Designing a minibinder against an SKP1 component POZ domain-containing protein

A phenylalanine on one of the target's helices, touched by three hydrophobic side chains of the starting binder, is the landmark of this site. The target is an SKP1 component POZ domain-containing protein from Schizophora, and the 63-residue binder meets it with a sheet of strands.

Target sequence: MHIIKLQTSDGEIIETDIQIAKCSGIIKTMLEDCGMEDDENVILSMVNSTILKKTLEWAEYHKADAQPPKDDESKEKRTDYINPWDANFIDVDEDTVFQLIAAANALDINGLFELSCKRAAILISGKTREEIRNMSSLINH

Starting binder: MPDVEITERNGRMTVTIDGQTFPAERYRKEEDYRIAVARLDNGDLVIVLETPDGNAFIFYEPQ

Folding the sequences together gives this model.
């Protein structure tokens, strides 16, 4: 309906529907507190374009859920379950999974954070210490 | 590889990297793993994942 422009750390401008973007607690707060003009870019210096596009894919799918996931104190009872759409979405290389964790943290997207963390735990639980050492994009430090 | 540990003290999660401690700005604790996100003094993000078998993983997201 209403399109906003998001500027990534690598300078790309990505257009998206405002309701999709508001899945991010950070973007929602910026739009609601700052009174952004229609033609102004929302600056997202914490996320590159590749990861933002992936993030918005998740947000678009889950926007249609229209769920109020506020269950308060009810703890998720199964940490190893991922529904089929989410499973396909997060079936990406390990580096991308960790970048999604970082992006979900920075953008305050709890559902994506939980999904990405669950995937990371699955990836690491079947590996040796040497294999784990080789997983990170920053392992070459 | 740095020595990495997630520690809970007084209900707060912290990350220790080579003896230096950082507060976790976000964490998730499950039966089978713990994960914490912290920010280093230089602004870089660090993600630490711990499993019960003693494995720990650290991922750095540079500024």
């Amino acid at each position: 309906m209403h399109i906003i422009k998001l500027q990534t750390s690598d300078g790309e401008i990505i257009e998206t529907d405002i309701q999709i973007a508001k899945c991010s607690g950070i973007i929602k707060t910026m739009l609601e507190d700052c009174g952004m003009e229609d033609d102004e870019n929302v600056i997202l210096s914490m996320v590159n374009s590749t990861i933002l596009k992936k993030t918005l894919e998740w947000a678009e799918y889950h926007k249609a859920d229209a769920q109020p996931p506020k269950d308060d104190e009810s703890k998720e009872k199964r940490t190893d379950y991922i529904n089929p759409w989410d499973a396909n979405f997060i079936d990406v290389d390990e580096d991308t999974v960790f970048q999604l964790i970082a992006a979900a943290n920075a953008l305050d997207i709890n559902g994506l954070f939980e999904l990405s963390c669950k995937r990371a735990a699955i990836l690491i639980s079947g590996k040796t210490r040497e294999e784990i050492r080789n997983m990170s994009s920053l392992i070459n430090h | 590889m740095p020595d990495v540990e997630i520690t809970e003290r007084n209900g707060r999660m912290t990350v220790t990297i080579d003896g230096q401690t950082f507060p976790a700005e976000r964490y998730r604790k499950e039966e089978d793993y713990r994960i914490a996100v912290a920010r280093l003094d230089n602004g870089d993000l660090v993600i630490v994942l711990e499993t019960p078998d003693g494995n720990a993983f650290i991922f750095y997201e540079p500024q």

All structures and binding effects here are computed, and none has been tested by experiment.

That phenylalanine, target Phe98, initially meets binder Ile47, Phe57 and Phe59. Each step makes substitutions in the reference, the best binder so far, and is compared with it. Residues cited with numbers above 63 always belong to the target, and the rest to the binder.

Step 1. Does Leu49Phe bring about stronger binding than that of the starting design? Prediction: No; binding matches the reference. The ring keeps leucine's contacts with target Ala120 and Ile124 and trades Ala121 for Ile101, suggesting that either hydrophobic side chain suits this patch.

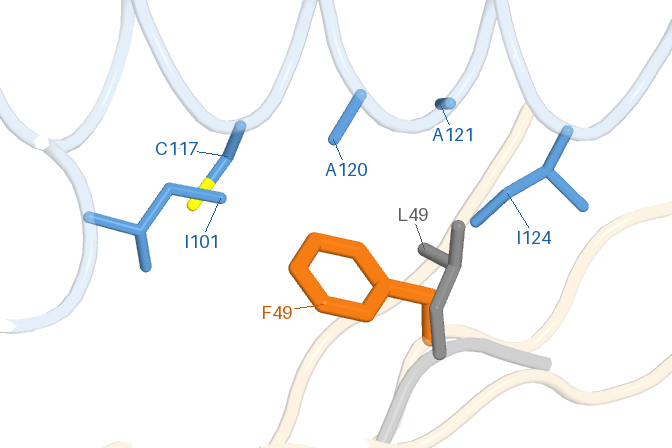
Leu49Phe, with the old side chain gray, the new one orange and target residues, including Ile101, Ala120 and Ile124, blue. Here and below, any dashes link polar atoms that lie close in one sampled model; the text counts only contacts that most of the models share.

Step 2. Would Glu25Arg, Asn55Trp and Phe59Met hurt how this binder sticks? Prediction: Yes, they are expected to hurt. The binder shifts, position 25 loses its hydrogen bond to target Asn105, Trp55 only grazes Ile132, and position 59 leaves Phe98. Any of these losses could contribute.

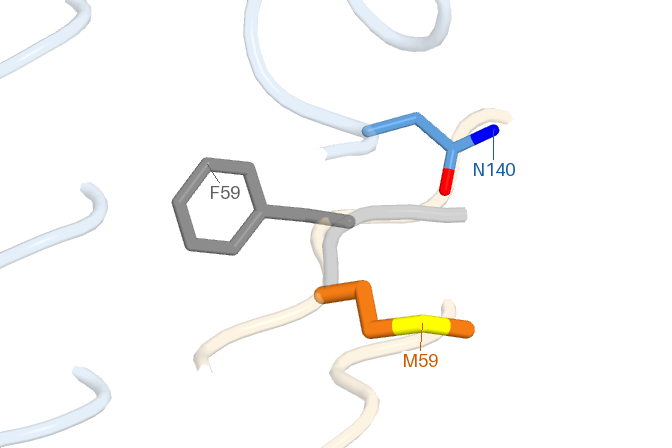
Phe59Met near target Asn140, with the old binder laid onto the new pose.

Step 3. Is binding gained or reduced with Tyr60Arg? Prediction: Neither; it is about the same. Tyrosine rests against target Leu138, whereas arginine merely brushes Ile139 and Asn140, so the tyrosine contact seems dispensable.

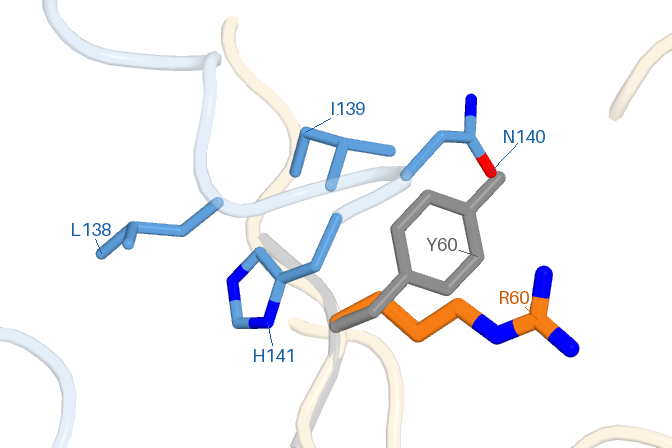
Tyr60Arg with target Leu138, Ile139 and Asn140.

Step 4. Does Tyr60Glu strengthen binding? Prediction: No; it stays level with the reference. Glutamate also gives up target Leu138 and hardly reaches Ile139. Opposite charges fare alike, suggesting that this side chain matters little.

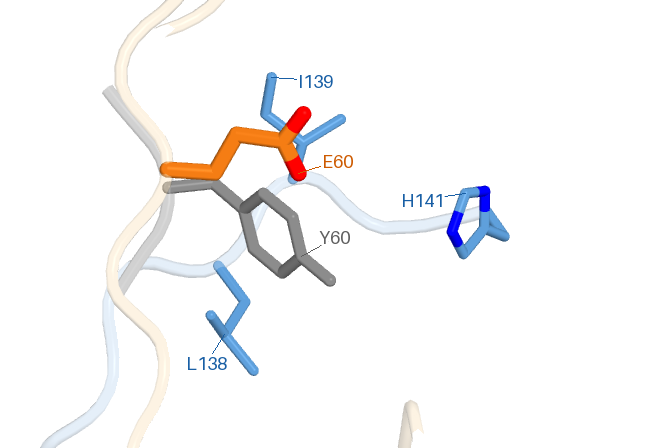
Tyr60Glu with target Leu138, Ile139 and His141.

Step 5. Would Arg26Leu, Lys29Arg and Gly54Asp hurt binding? Prediction: Yes, badly. In the reference, Arg26 forms a salt bridge with target Asp108, the Gly54 backbone hydrogen-bonds to Arg129, and Lys29 has no lasting partner. Leucine cannot keep that bridge, but the variant cannot be placed reliably, so the cause remains open.

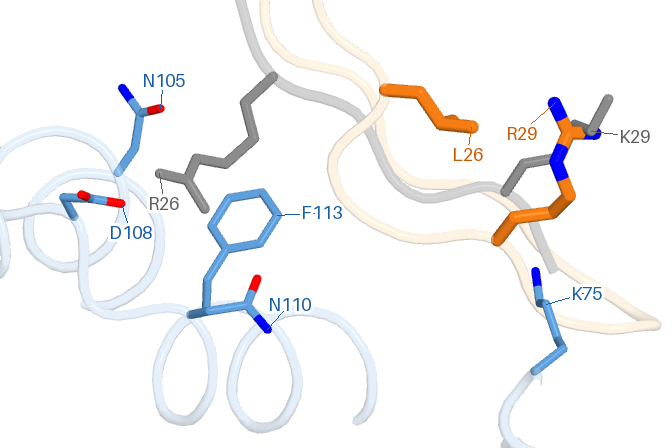
Arg26Leu and Lys29Arg laid onto the earlier pose, with target Asn105, Asp108 and Phe113.

Step 6. Is binding gained or reduced with Arg26Gln? Prediction: Neither; it is essentially unchanged. The salt bridge to target Asp108 and contact with Phe113 give way to a hydrogen bond with Asn105. The binder shifts and its Ile35 reaches Phe113, which may compensate.

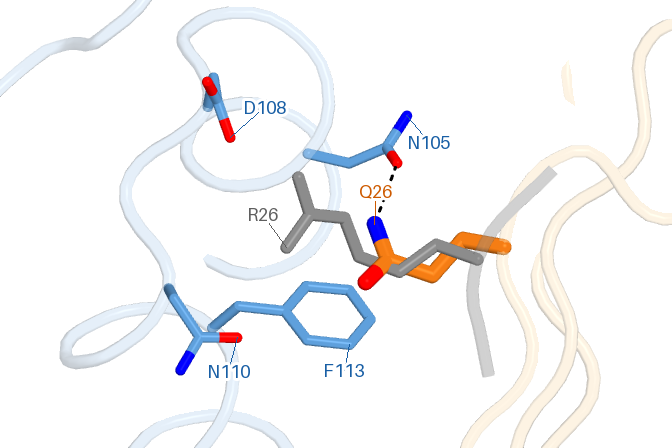
Arg26Gln with target Asn105, Asp108 and Phe113.

Step 7. Does Glu61Asp make binding stronger? Prediction: No; it roughly equals the reference. The shorter loop residue keeps its charge but nearly loses touch with target Ala102, apparently a minor contact.

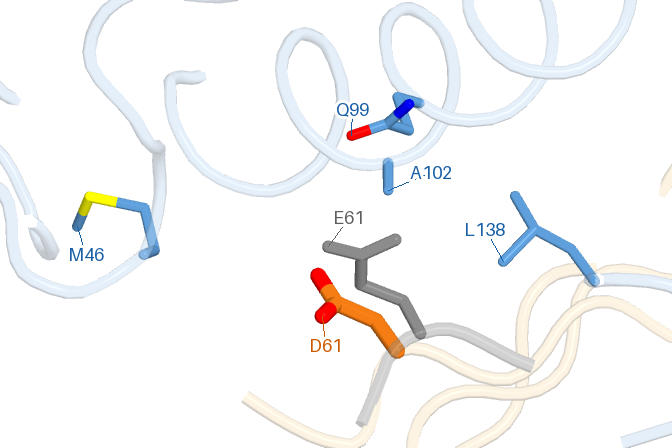
Glu61Asp with target Gln99 and Ala102.

Step 8. Would Glu25Leu, Ile35Val and Phe57Leu loosen the binder's hold? Prediction: No, likely no real effect. The hydrogen bond to target Asn105 goes, Val35 keeps Cys117 but not Ile101, and Leu57 retains only Phe98 and Met135. The contacts do not explain why these losses are tolerated.

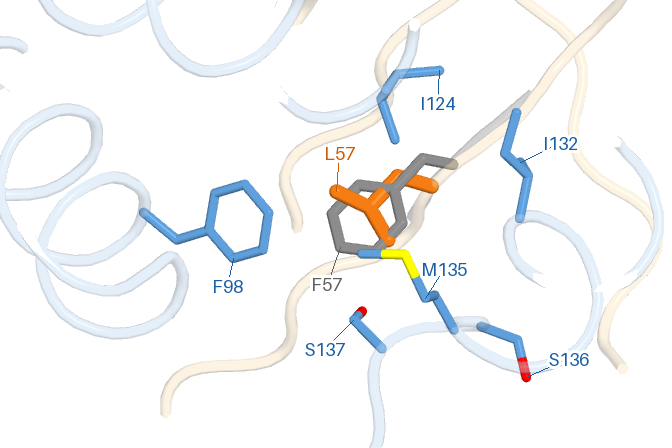
Phe57Leu with target Phe98, Ile124, Ile132 and Met135.

Step 9. Is binding gained or reduced with Asp32Gln? Prediction: Neither. This loop aspartate only skims target Thr79, and glutamine finds no stable partner, so there is probably little at stake.

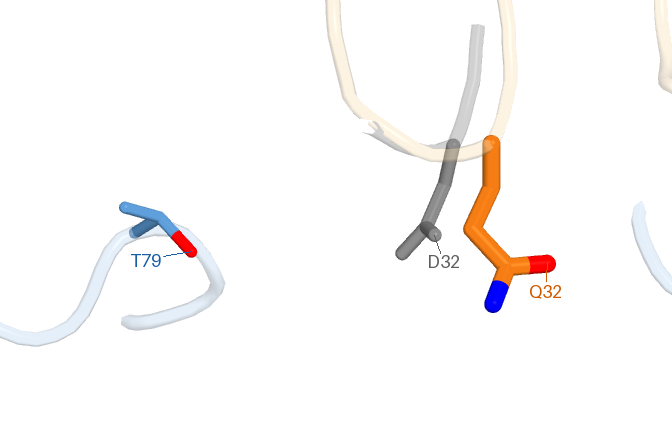
Asp32Gln with target Thr79.

Step 10. Do Arg26Tyr, Glu30Ile and Ile35Leu bring about stronger binding? Prediction: No, binding weakens greatly. In the reference, Arg26 pairs with target Asp108, Glu30 grazes Thr79, and Ile35 lies against Ile101 and Cys117. The variant has no trustworthy placement, and no single substitution can be blamed.

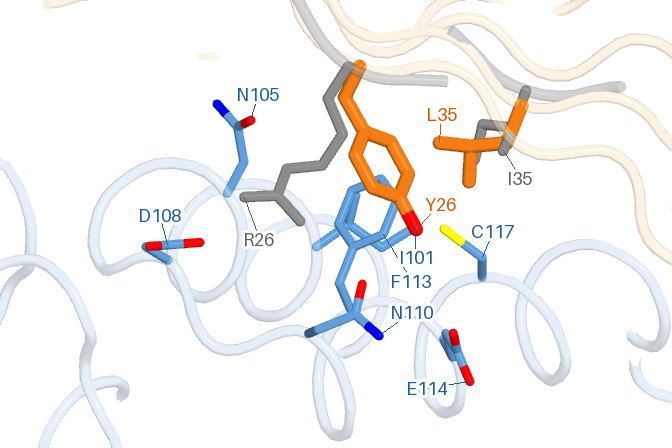
Arg26Tyr and Ile35Leu laid onto the earlier pose, with target Ile101, Asp108, Phe113 and Cys117.

Step 11. Would Asp53Thr hurt binding? Prediction: No, it should make little difference. The loop aspartate has no regular partner, while threonine hydrogen-bonds to the backbone of target Ile124. The binder shifts and loses its Glu25 bond to Asn105, perhaps cancelling the gain.

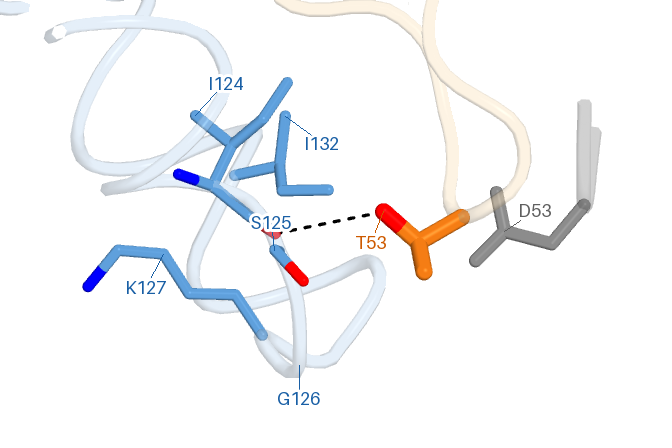
Asp53Thr with target Ile124, Ser125 and Gly126.

Step 12. Is binding gained or reduced with Val37Ser? Prediction: Reduced. Valine sits in the sheet against target Asn105 and Phe113. Serine hydrogen-bonds to Asn105 but leaves Phe113, and the binder shifts. A polar bond seems a poor exchange for nonpolar cover on that ring.

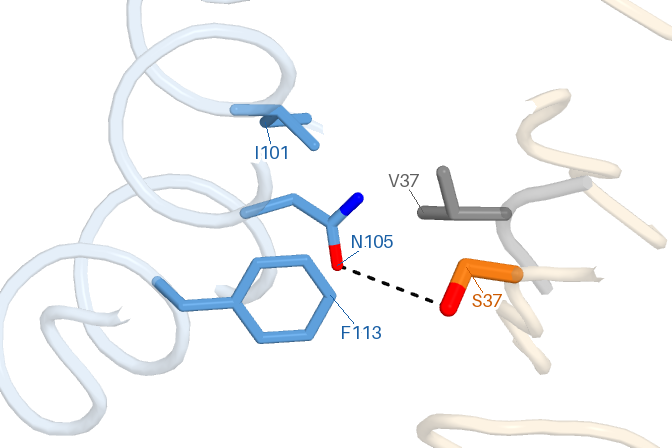
Val37Ser with target Ile101, Asn105 and Phe113.

Step 13. Does Asn55Tyr strengthen binding? Prediction: No; binding matches the reference. Asparagine leans on target Ile132, which tyrosine scarcely touches. Nearby, binder Ile58 and Tyr60 take over Phe98 from Phe57, so the bulk appears only to redistribute contacts.

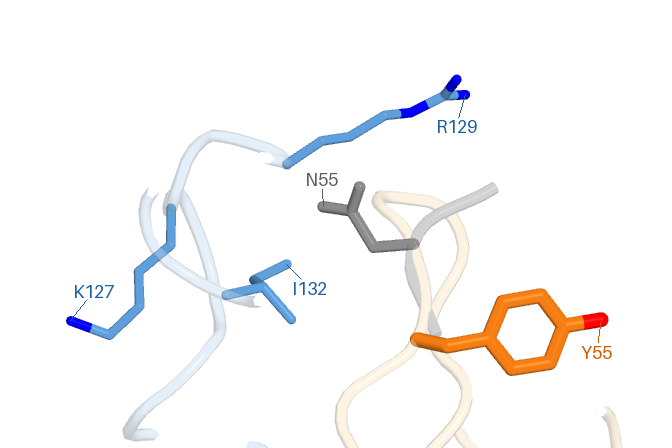
Asn55Tyr with target Lys127, Arg129 and Ile132.

Step 14. Would Asn55Asp hurt how the binder sticks? Prediction: No, it should help a great deal. Position 55 moves from target Ile132 to a salt bridge with Arg129. As the binder shifts, its Glu30 gains Cys117 and Lys118, while Phe57 leaves Phe98. Aspartate is about the size of asparagine, and tyrosine brings no gain, so charge pairing is the likely cause. This variant replaces the starting design as the reference.

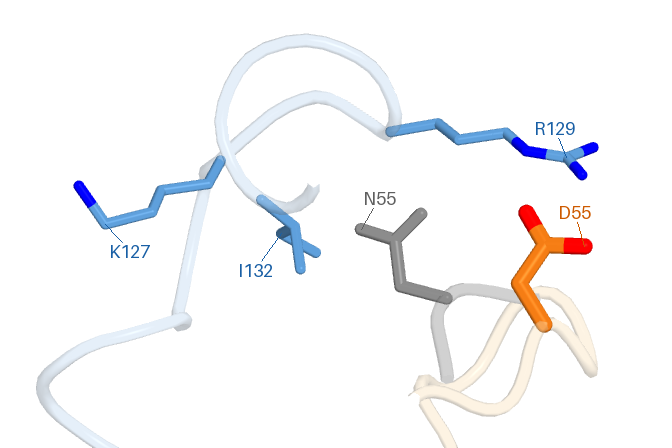
Asn55Asp with target Lys127, Arg129 and Ile132.

Step 15. Is binding gained or reduced with Glu25Thr, Ile35Glu and Glu61Arg? Prediction: Sharply reduced. In the reference, Glu25 hydrogen-bonds to target Asn105, Ile35 touches Cys117, and Glu61 has no firm contact. Burying a charge at position 35 could be costly, but the substitutions come together and the variant's placement is uncertain.

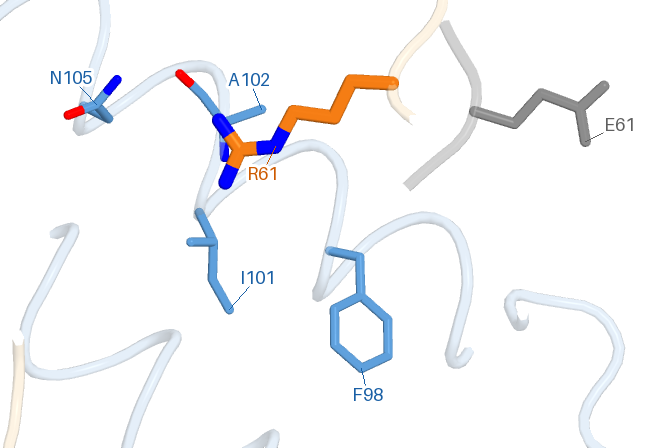
Glu61Arg laid onto the earlier pose, with target Phe98, Ala102 and Asn105.

Step 16. Do Ile47Met, Thr51Leu and Phe59Ile give stronger binding? Prediction: No, it becomes much weaker. Leu51 settles against target Ile124 and Ile132, which threonine only brushes, but positions 47 and 59 both leave Phe98. The shifted binder also loses the bridge from Arg26 to Asp108. Uncovering Phe98 may matter, though no substitution is isolated.

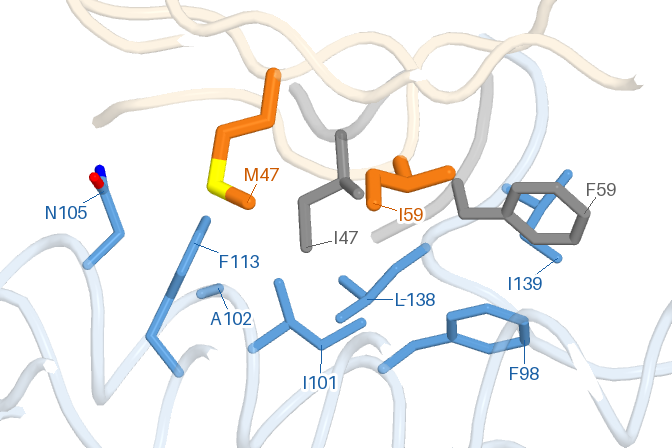
Phe59Ile and Ile47Met with target Phe98, Ile101, Ala102 and Asn105.

Step 17. Would Arg28Trp hurt binding? Prediction: No, it should help, actually. This strand position gives up target Phe113 and a salt bridge with Glu114, still touches Glu114 and Cys117, and adds Lys118 and Ala121. A broad ring along the helix seems worth more than the charge pair. Arg28Trp joins Asn55Asp in the reference.

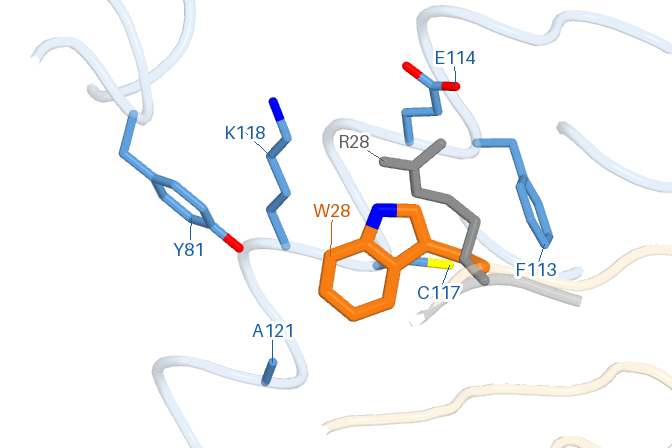
Arg28Trp with target Glu114, Cys117, Lys118 and Ala121.

Step 18. Is binding gained or reduced with Phe59Trp? Prediction: Neither; it is about unchanged. Tryptophan keeps target Phe98, reaches Gln99 and Ile139, and hydrogen-bonds to Asp95. Losing phenylalanine's contacts with Ile124, Met135, Ser137 and Leu138 may offset this. The substitution is not kept at this step.

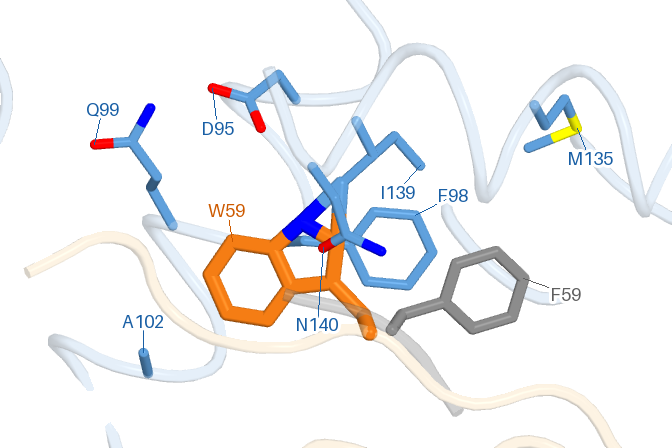
Phe59Trp with target Asp95, Phe98, Gln99 and Ile139.

Step 19. Do Glu50Gln, Phe57Leu and Phe59Trp bring about stronger binding? Prediction: Yes, stronger binding results. The binder shifts, and where Phe57 touches target Ile132 and Leu138, Leu57 nestles among Phe98, Ile124, Ile132, Met135, Ser136 and Ile139. Trp59 again bonds to Asp95 and covers Phe98, while position 50 has no lasting contact in either form. Leucine may fill space that position 59 vacates, but its role cannot be separated from that of Gln50. All three are carried forward.

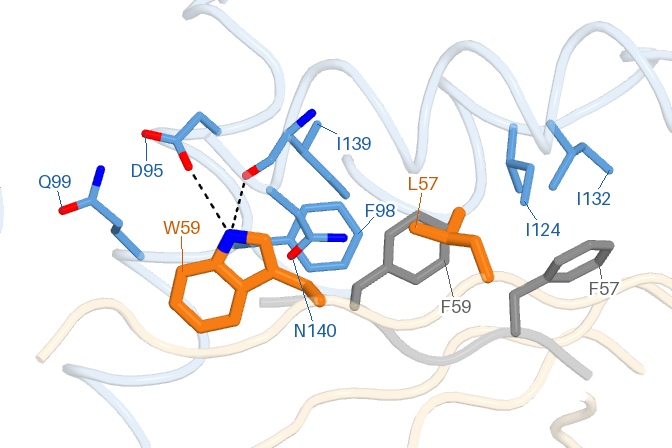
Phe59Trp and Phe57Leu with target Asp95, Phe98, Ile124, Ile132 and Ile139.

The best design overall carries Arg28Trp, Glu50Gln, Asn55Asp, Phe57Leu and Phe59Trp. Its interface is modelled with confidence, and it is predicted to bind far better than the starting binder.

Final binder: MPDVEITERNGRMTVTIDGQTFPAERYWKEEDYRIAVARLDNGDLVIVLQTPDGDALIWYEPQ

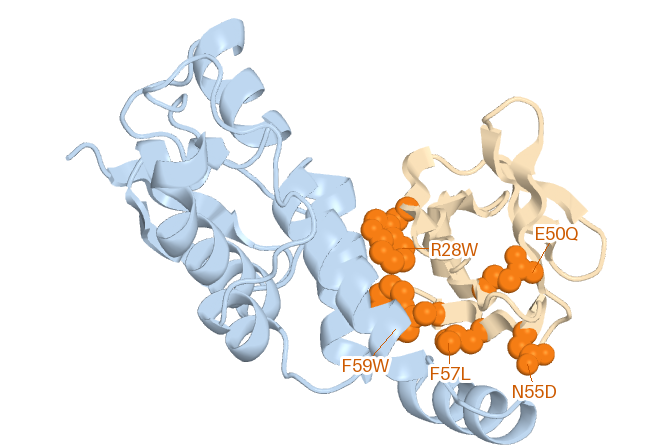
The final complex, with the target pale blue, the binder pale orange and the substituted side chains as orange spheres.

The predictions favor a hydrophobic sheet face with polar partners around it. An acidic side chain at binder position 55, paired with target Arg129, gives the largest expected gain, and tryptophan at 28 adds to it along the helix from Glu114 to Ala121. Leucine at 57 and tryptophan at 59, favored in combination with Gln50, join Ile47 around target Phe98. Position 37 appears to need a nonpolar side chain against Phe113, while 49 accepts leucine or phenylalanine. Position 26 does as well with glutamine as with arginine, and positions 32, 53, 60 and 61 tolerate the substitutions tried.

The predictions argue against serine at 37 and, less certainly because the evidence comes from combined substitutions, against a charge at 35, leucine or tyrosine at 26, and changes that pull both 47 and 59 away from target Phe98.